Fitting a nanobody to a peroxiredoxin

A tyrosine on a loop of the target stands out at this site, because the starting nanobody meets it with framework residues as well as with its binding loops. A methionine sits next to it, and a threonine-rich stretch leading into a helix makes up the other side of the site. The target is a thioredoxin-dependent peroxiredoxin from Alphaproteobacteria. None of these nanobodies has been made or tested, so every structure and outcome is a prediction.

The target sequence: MMNEISLNDRLPSFSLEATILNTCSDKDMLGHWVVLFIYPKDNTTGCTRETKEFNERYSEFKSLGVKVFGLSKDTLASHISFSRKLDLHFSLISDPQTQLIRKLNAWKEKSMYGKKYMGAERSTFLIDKNLIVKNIWRKVKVGGHVDQIFDKCKELIL

The starting nanobody: QVQLVESGGGLVQAGGSLRLSCAASGYTYSDFIMGWFRQAPGKEREGVAAMYMGDGSTLYADSVKGRFTISRDKGKNTVYLQMDSLKPEDTATYYCAADDGYGDESDFEHWGQGTQVTVSS

Residues are numbered sequentially along each chain, without an antibody numbering scheme. The target's tyrosine is Tyr113, against which the binder's Phe37, Ala50 and Leu59 rest. Of the three binding loops, CDR1 reaches the target's Thr44, Thr45 and Thr48, while CDR3 runs along the strand carrying Lys110, Ser111 and Met112. Each mutant is built on the running best and compared with it.

The first mutant has glycine in place of the binder's Ser30, in CDR1, and predicted binding is stronger. Serine had no steady contact, whereas the glycine backbone hydrogen-bonds to the target's Thr45. The binder's Asp31 gains a backbone-to-backbone bond with Asn43, though its Tyr29 stops packing on Thr45. Glycine's flexibility may let the loop settle closer. This becomes the running best.

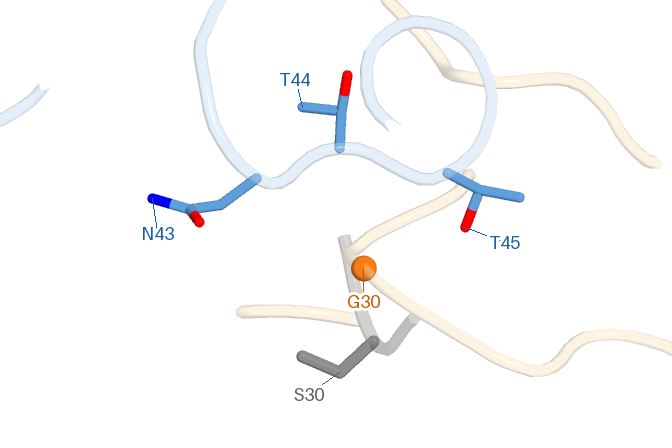
Glycine in place of Ser30 near the target's Asn43, Thr44 and Thr45, with the old binder laid onto the new pose, the old side chain gray, the new residue orange and the target blue. Only one of the repeated predictions is pictured each time, with dashes for its possible hydrogen bonds; some don't hold up in repeat predictions, and the text doesn't count them.

With glutamine in place of Tyr29 in CDR1 and aspartate in place of Glu105 in CDR3, computed binding goes up. Gln29 still touches the target's Thr48 but gives up the tyrosine's contacts with Thr45 and Lys52. Asp105 stops packing on Tyr113, yet keeps its hold on Met112 and its hydrogen bonds to the backbones of Ser111 and Tyr113. These losses do not explain the gain, and neither mutation can take sole credit. Both are carried forward.

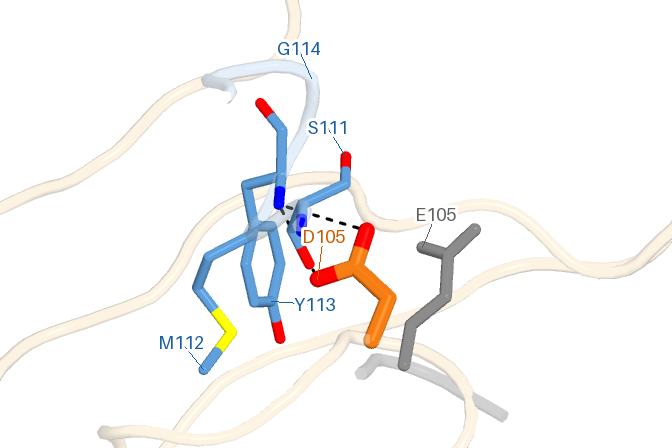
Aspartate in place of Glu105, beside the target's Ser111, Met112 and Tyr113.

Aspartate in place of Gly30 in CDR1, together with leucine in place of Asp107 in CDR3, comes out far behind in the prediction, with no reliable bound structure. Gly30 lay lightly against the target from Asn43 to Thr45, where a charged side chain may not fit. Asp107 formed a salt bridge with the target's Lys141, which leucine cannot do. Either could be responsible, and both are dropped.

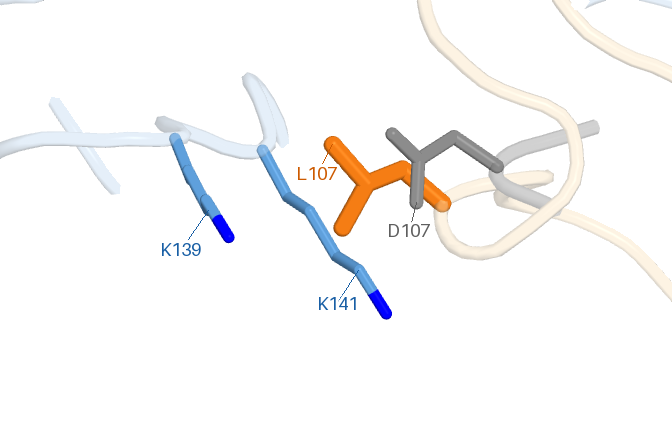
Leucine in place of Asp107, with the target's Lys139 and Lys141.

In CDR2, tryptophan in place of Tyr52 and isoleucine in place of Leu59 leave predicted binding about the same. The larger ring rests on the target's Met112, which tyrosine only grazed, and Ile59 adds Lys115 to its contacts with Met112 and Tyr113. Some backbone bonds appear elsewhere, but the binder's Tyr102 loses contact with Thr44 and Tyr117, and its Phe108 leaves Tyr113. Gains and losses may cancel. The running best stays.

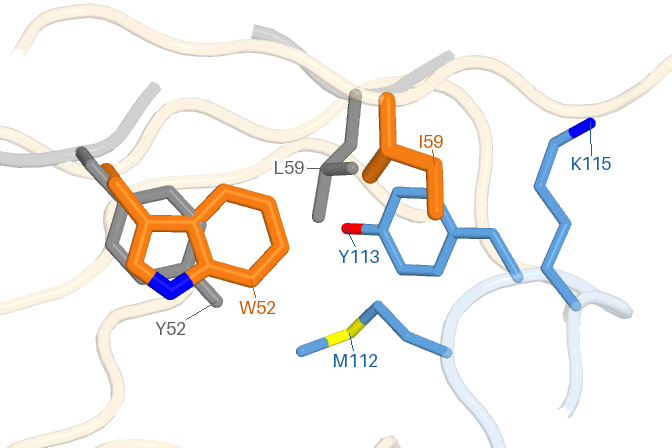
Tryptophan in place of Tyr52 and isoleucine in place of Leu59, near the target's Met112, Tyr113 and Lys115.

Glutamine in place of Gly103, in CDR3, makes predicted binding weaker. The backbone hydrogen bond to the target's Tyr117 survives, but the new side chain adds no contact. CDR1 gains bonds to Thr45, while the binder's Phe32 comes off Thr45 and its Leu59 comes off Met112. A side chain here may shift how the whole nanobody sits, so glycine is retained.

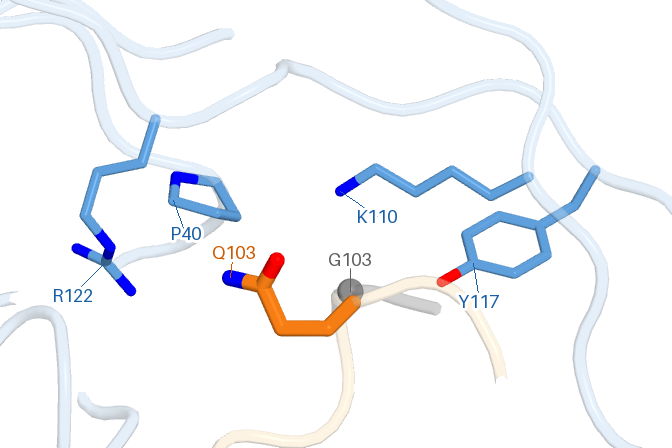
Glutamine in place of Gly103, among the target's Pro40, Lys110, Tyr117 and Arg122.

The next mutant pairs tyrosine in place of Phe32 in CDR1 with tyrosine in place of Gly103, and computed binding falls sharply. The complex is too uncertain to read contacts from. Phe32 had packed on the target's Thr45, and Gly103 had bonded to Tyr117. A bulky ring at 103 plausibly worsens the trouble seen with glutamine, although the added hydroxyl at 32 could also matter. Neither is kept.

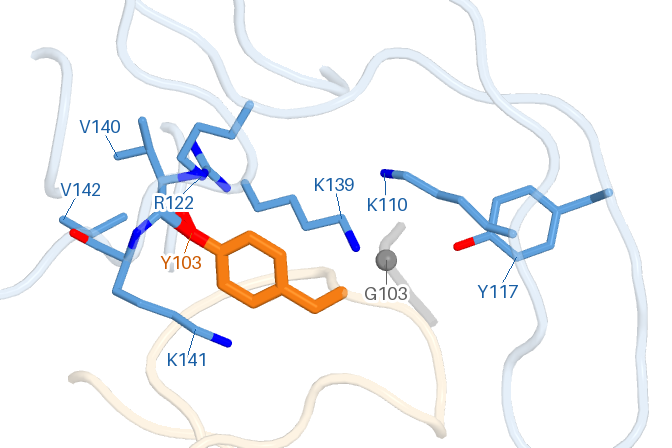
Tyrosine in place of Gly103, with the target's Lys110, Tyr117 and Arg122.

Serine in place of Asp100 and arginine in place of Gly103, both in CDR3, are predicted to be very harmful together, and no convincing complex emerges. Asp100 had hydrogen-bonded to the target's Thr44 and the backbones of Thr45 and Gly46, and formed a salt bridge with Arg122. Serine removes that charge, while arginine brings bulk and a positive charge near Arg122. The effects cannot be separated, and the pair is discarded.

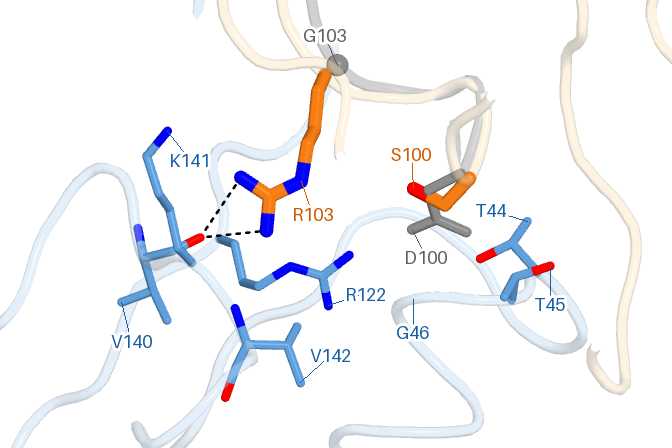
Serine in place of Asp100 and arginine in place of Gly103, near the target's Thr44, Thr45, Gly46 and Arg122.

For proline in place of Asp31, in CDR1, predicted binding is much weaker, and the nanobody has no dependable placement. Asp31 had paired its backbone with those of the target's Asn43 and Thr45. Proline lacks an amide hydrogen and restricts the chain's shape, so it probably disrupts that pairing. Aspartate stays.

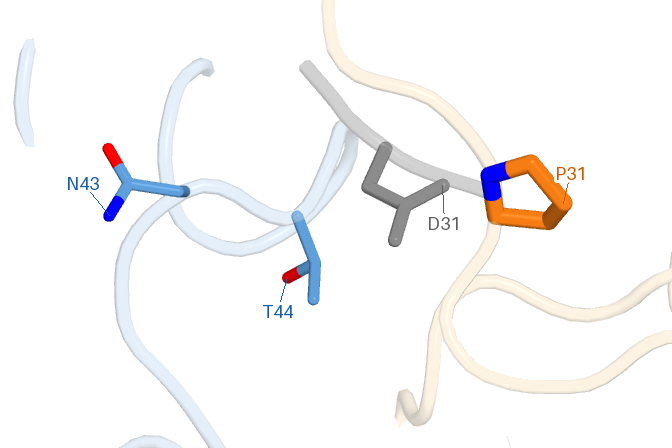
Proline in place of Asp31, next to the target's Asn43 and Thr44.

Aspartate in place of Gln29, in CDR1, is predicted to be harmless but no real help. It keeps the contact with the target's Thr48 and adds a salt bridge to Lys52, while the binder's Leu59 loses Met112. A charge pair at the edge of an interface competes with water, which may be why it earns so little. The running best keeps glutamine.

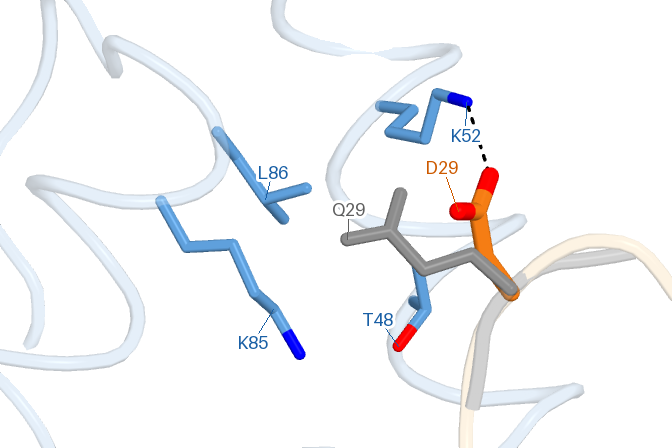
Aspartate in place of Gln29, with the target's Thr48, Lys52, Lys85 and Leu86.

When CDR1 takes leucine in place of Gln29 and tyrosine in place of Asp31, computed binding drops steeply, leaving no trustworthy arrangement. Gln29 had touched the target's Thr48, and Asp31 had bonded to Asn43 and Thr45. Since position 29 accepts several side chains, suspicion leans toward the large ring disturbing the backbone pairing at 31, though this mutant cannot prove it. Both mutations are left behind.

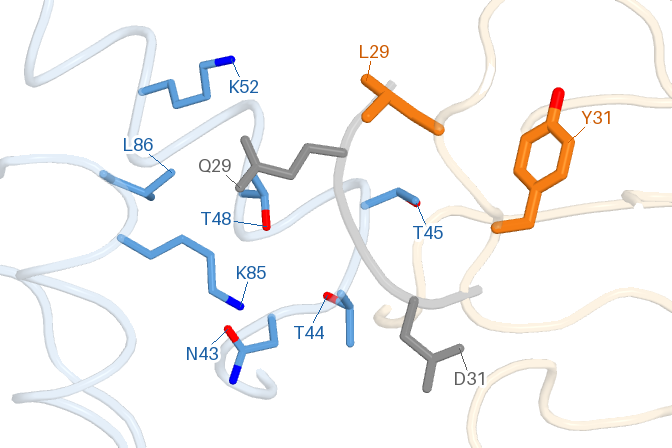
Leucine in place of Gln29 and tyrosine in place of Asp31, laid onto the earlier design's pose near the target's Asn43, Thr45, Thr48 and Lys52.

Tyrosine in place of Asp104, in CDR3, lands far behind in the prediction and yields no credible complex. The aspartate side chain had hydrogen-bonded to the backbone of the target's Ser111. A short carboxylate suits that job, whereas tyrosine's hydroxyl sits at the far end of a ring and probably cannot stand in. Asp104 remains.

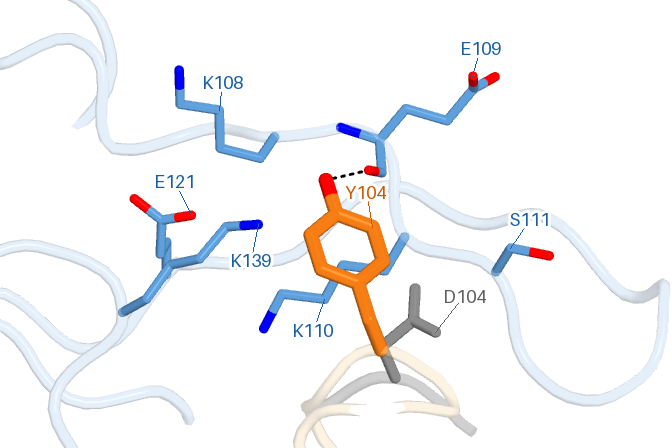
Tyrosine in place of Asp104, along the target's Glu109, Lys110 and Ser111.

With phenylalanine in place of Gly35, at the end of CDR1, predicted binding is far weaker and the binder's position becomes uncertain. Gly35 only brushed the target's Tyr113. Its lack of a side chain likely leaves room for that ring, and phenylalanine would fill the space. The mutation is not adopted.

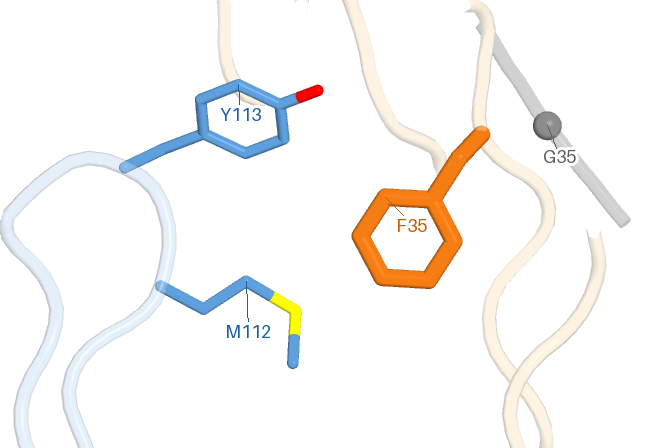
Phenylalanine in place of Gly35, by the target's Met112 and Tyr113.

Leucine in place of Phe32 in CDR1 and leucine in place of Tyr52 in CDR2 send computed binding a long way down, with no clear docking. Phe32 had rested on the target's Thr45, and Tyr52 had skimmed Met112. Such modest contacts hardly explain the result, but one or both rings may help shape the binder's loops. Both aromatics stay.

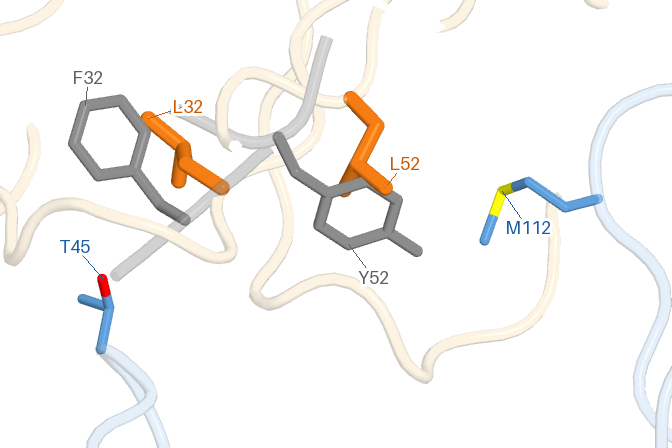
Leucines in place of Phe32 and Tyr52, with the target's Thr45 and Met112.

A CDR3 mutant with glutamate in place of Asp100 and lysine in place of Phe108 comes out behind in the prediction. Glu100 contacts the target's Thr45 but lacks the aspartate's links to Thr44, Gly46 and Arg122. Lys108 touches Tyr113 but loses Met112. New contacts elsewhere, including backbone bonds to Tyr113, apparently do not compensate. The longer acid or the loss of a hydrophobic ring could be the cause, and the running best is unchanged.

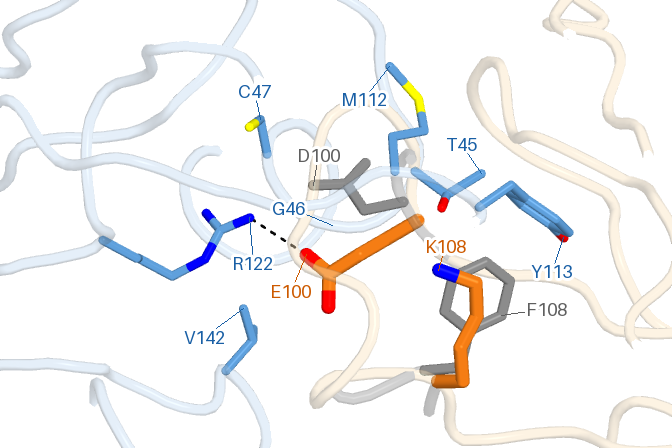
Glutamate in place of Asp100 and lysine in place of Phe108, near the target's Thr45, Gly46, Met112, Tyr113 and Arg122.

Asparagine in place of Tyr102, in CDR3, is predicted to be helpful. The ring's packing on the target's Pro40, Lys41 and Thr44 disappears, as does a backbone bond to Tyr117. Asn102 keeps the backbone bond to Lys110 and hydrogen-bonds to Arg122. The binder's Asp100 loses its salt bridge to that arginine but gains contacts with Thr45 and Gly46, and Gln29 bonds to Thr45 as Phe32 leaves it. The smaller polar residue may let CDR3 seat more closely. This is the new running best.

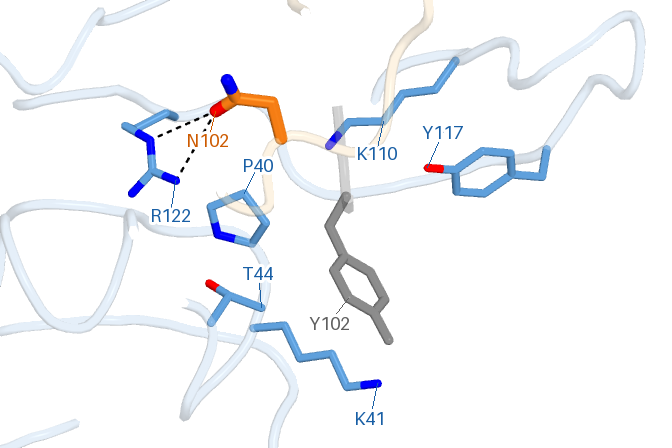
Asparagine in place of Tyr102, among the target's Pro40, Thr44, Lys110 and Arg122.

With leucine in place of Ile33 in CDR1 and lysine in place of Ser106 in CDR3, predicted binding is stronger. Leu33 packs on the target's Met112 as isoleucine did, and neither serine nor lysine at 106 touches the target steadily. The binder's Asp100 gains a backbone bond to Thr44. Leucine may fit the methionine better, but the contacts say little about which mutation matters. Both are kept.

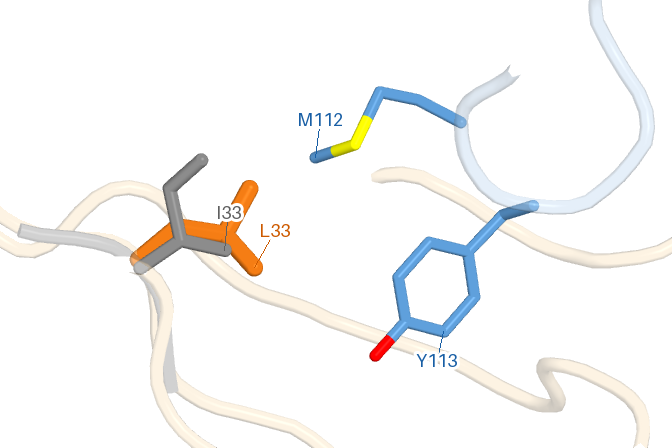
Leucine in place of Ile33, against the target's Met112 and Tyr113.

That mutant is the overall best, far ahead of the start in predicted binding and with a confidently modelled interface. Its new residues are Gln29, Gly30, Leu33, Asn102, Asp105 and Lys106.

The final sequence: QVQLVESGGGLVQAGGSLRLSCAASGYTQGDFLMGWFRQAPGKEREGVAAMYMGDGSTLYADSVKGRFTISRDKGKNTVYLQMDSLKPEDTATYYCAADDGNGDDKDFEHWGQGTQVTVSS

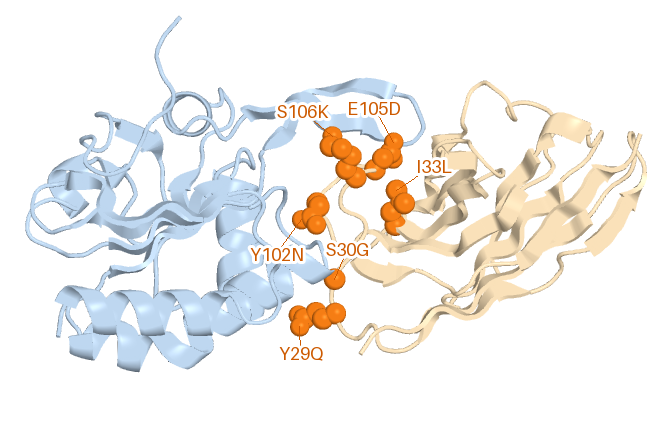
The final complex, with the target pale blue, the binder pale orange and side chains that differ from the start as orange spheres.

The predictions favor a hydrophobic cradle for the target's Met112 and Tyr113, built from the binder's Leu33, Phe37, Ala50, Leu59 and Phe108, with Gly35 leaving room. Along the target's Lys110 and Ser111 and toward Arg122, they favor short polar side chains: asparagine at 102 and aspartate at 104 and 105, with glycine at 103. The target's stretch from Asn43 to Gly46 is held largely through backbone bonds from the binder's Asp31 and Asp100, apparently helped by glycine at 30. Position 29 is more forgiving, accepting glutamine or aspartate.

The predictions argue against side chains at 35 and 103 as large as those tried, proline at 31 and a ring at 104. Changes to Phe32, Asp100, Asp107 and Phe108 call for caution, although each was tried only alongside another mutation. Overall, the modelled site rewards a close backbone fit more than added bulk or an extra salt bridge.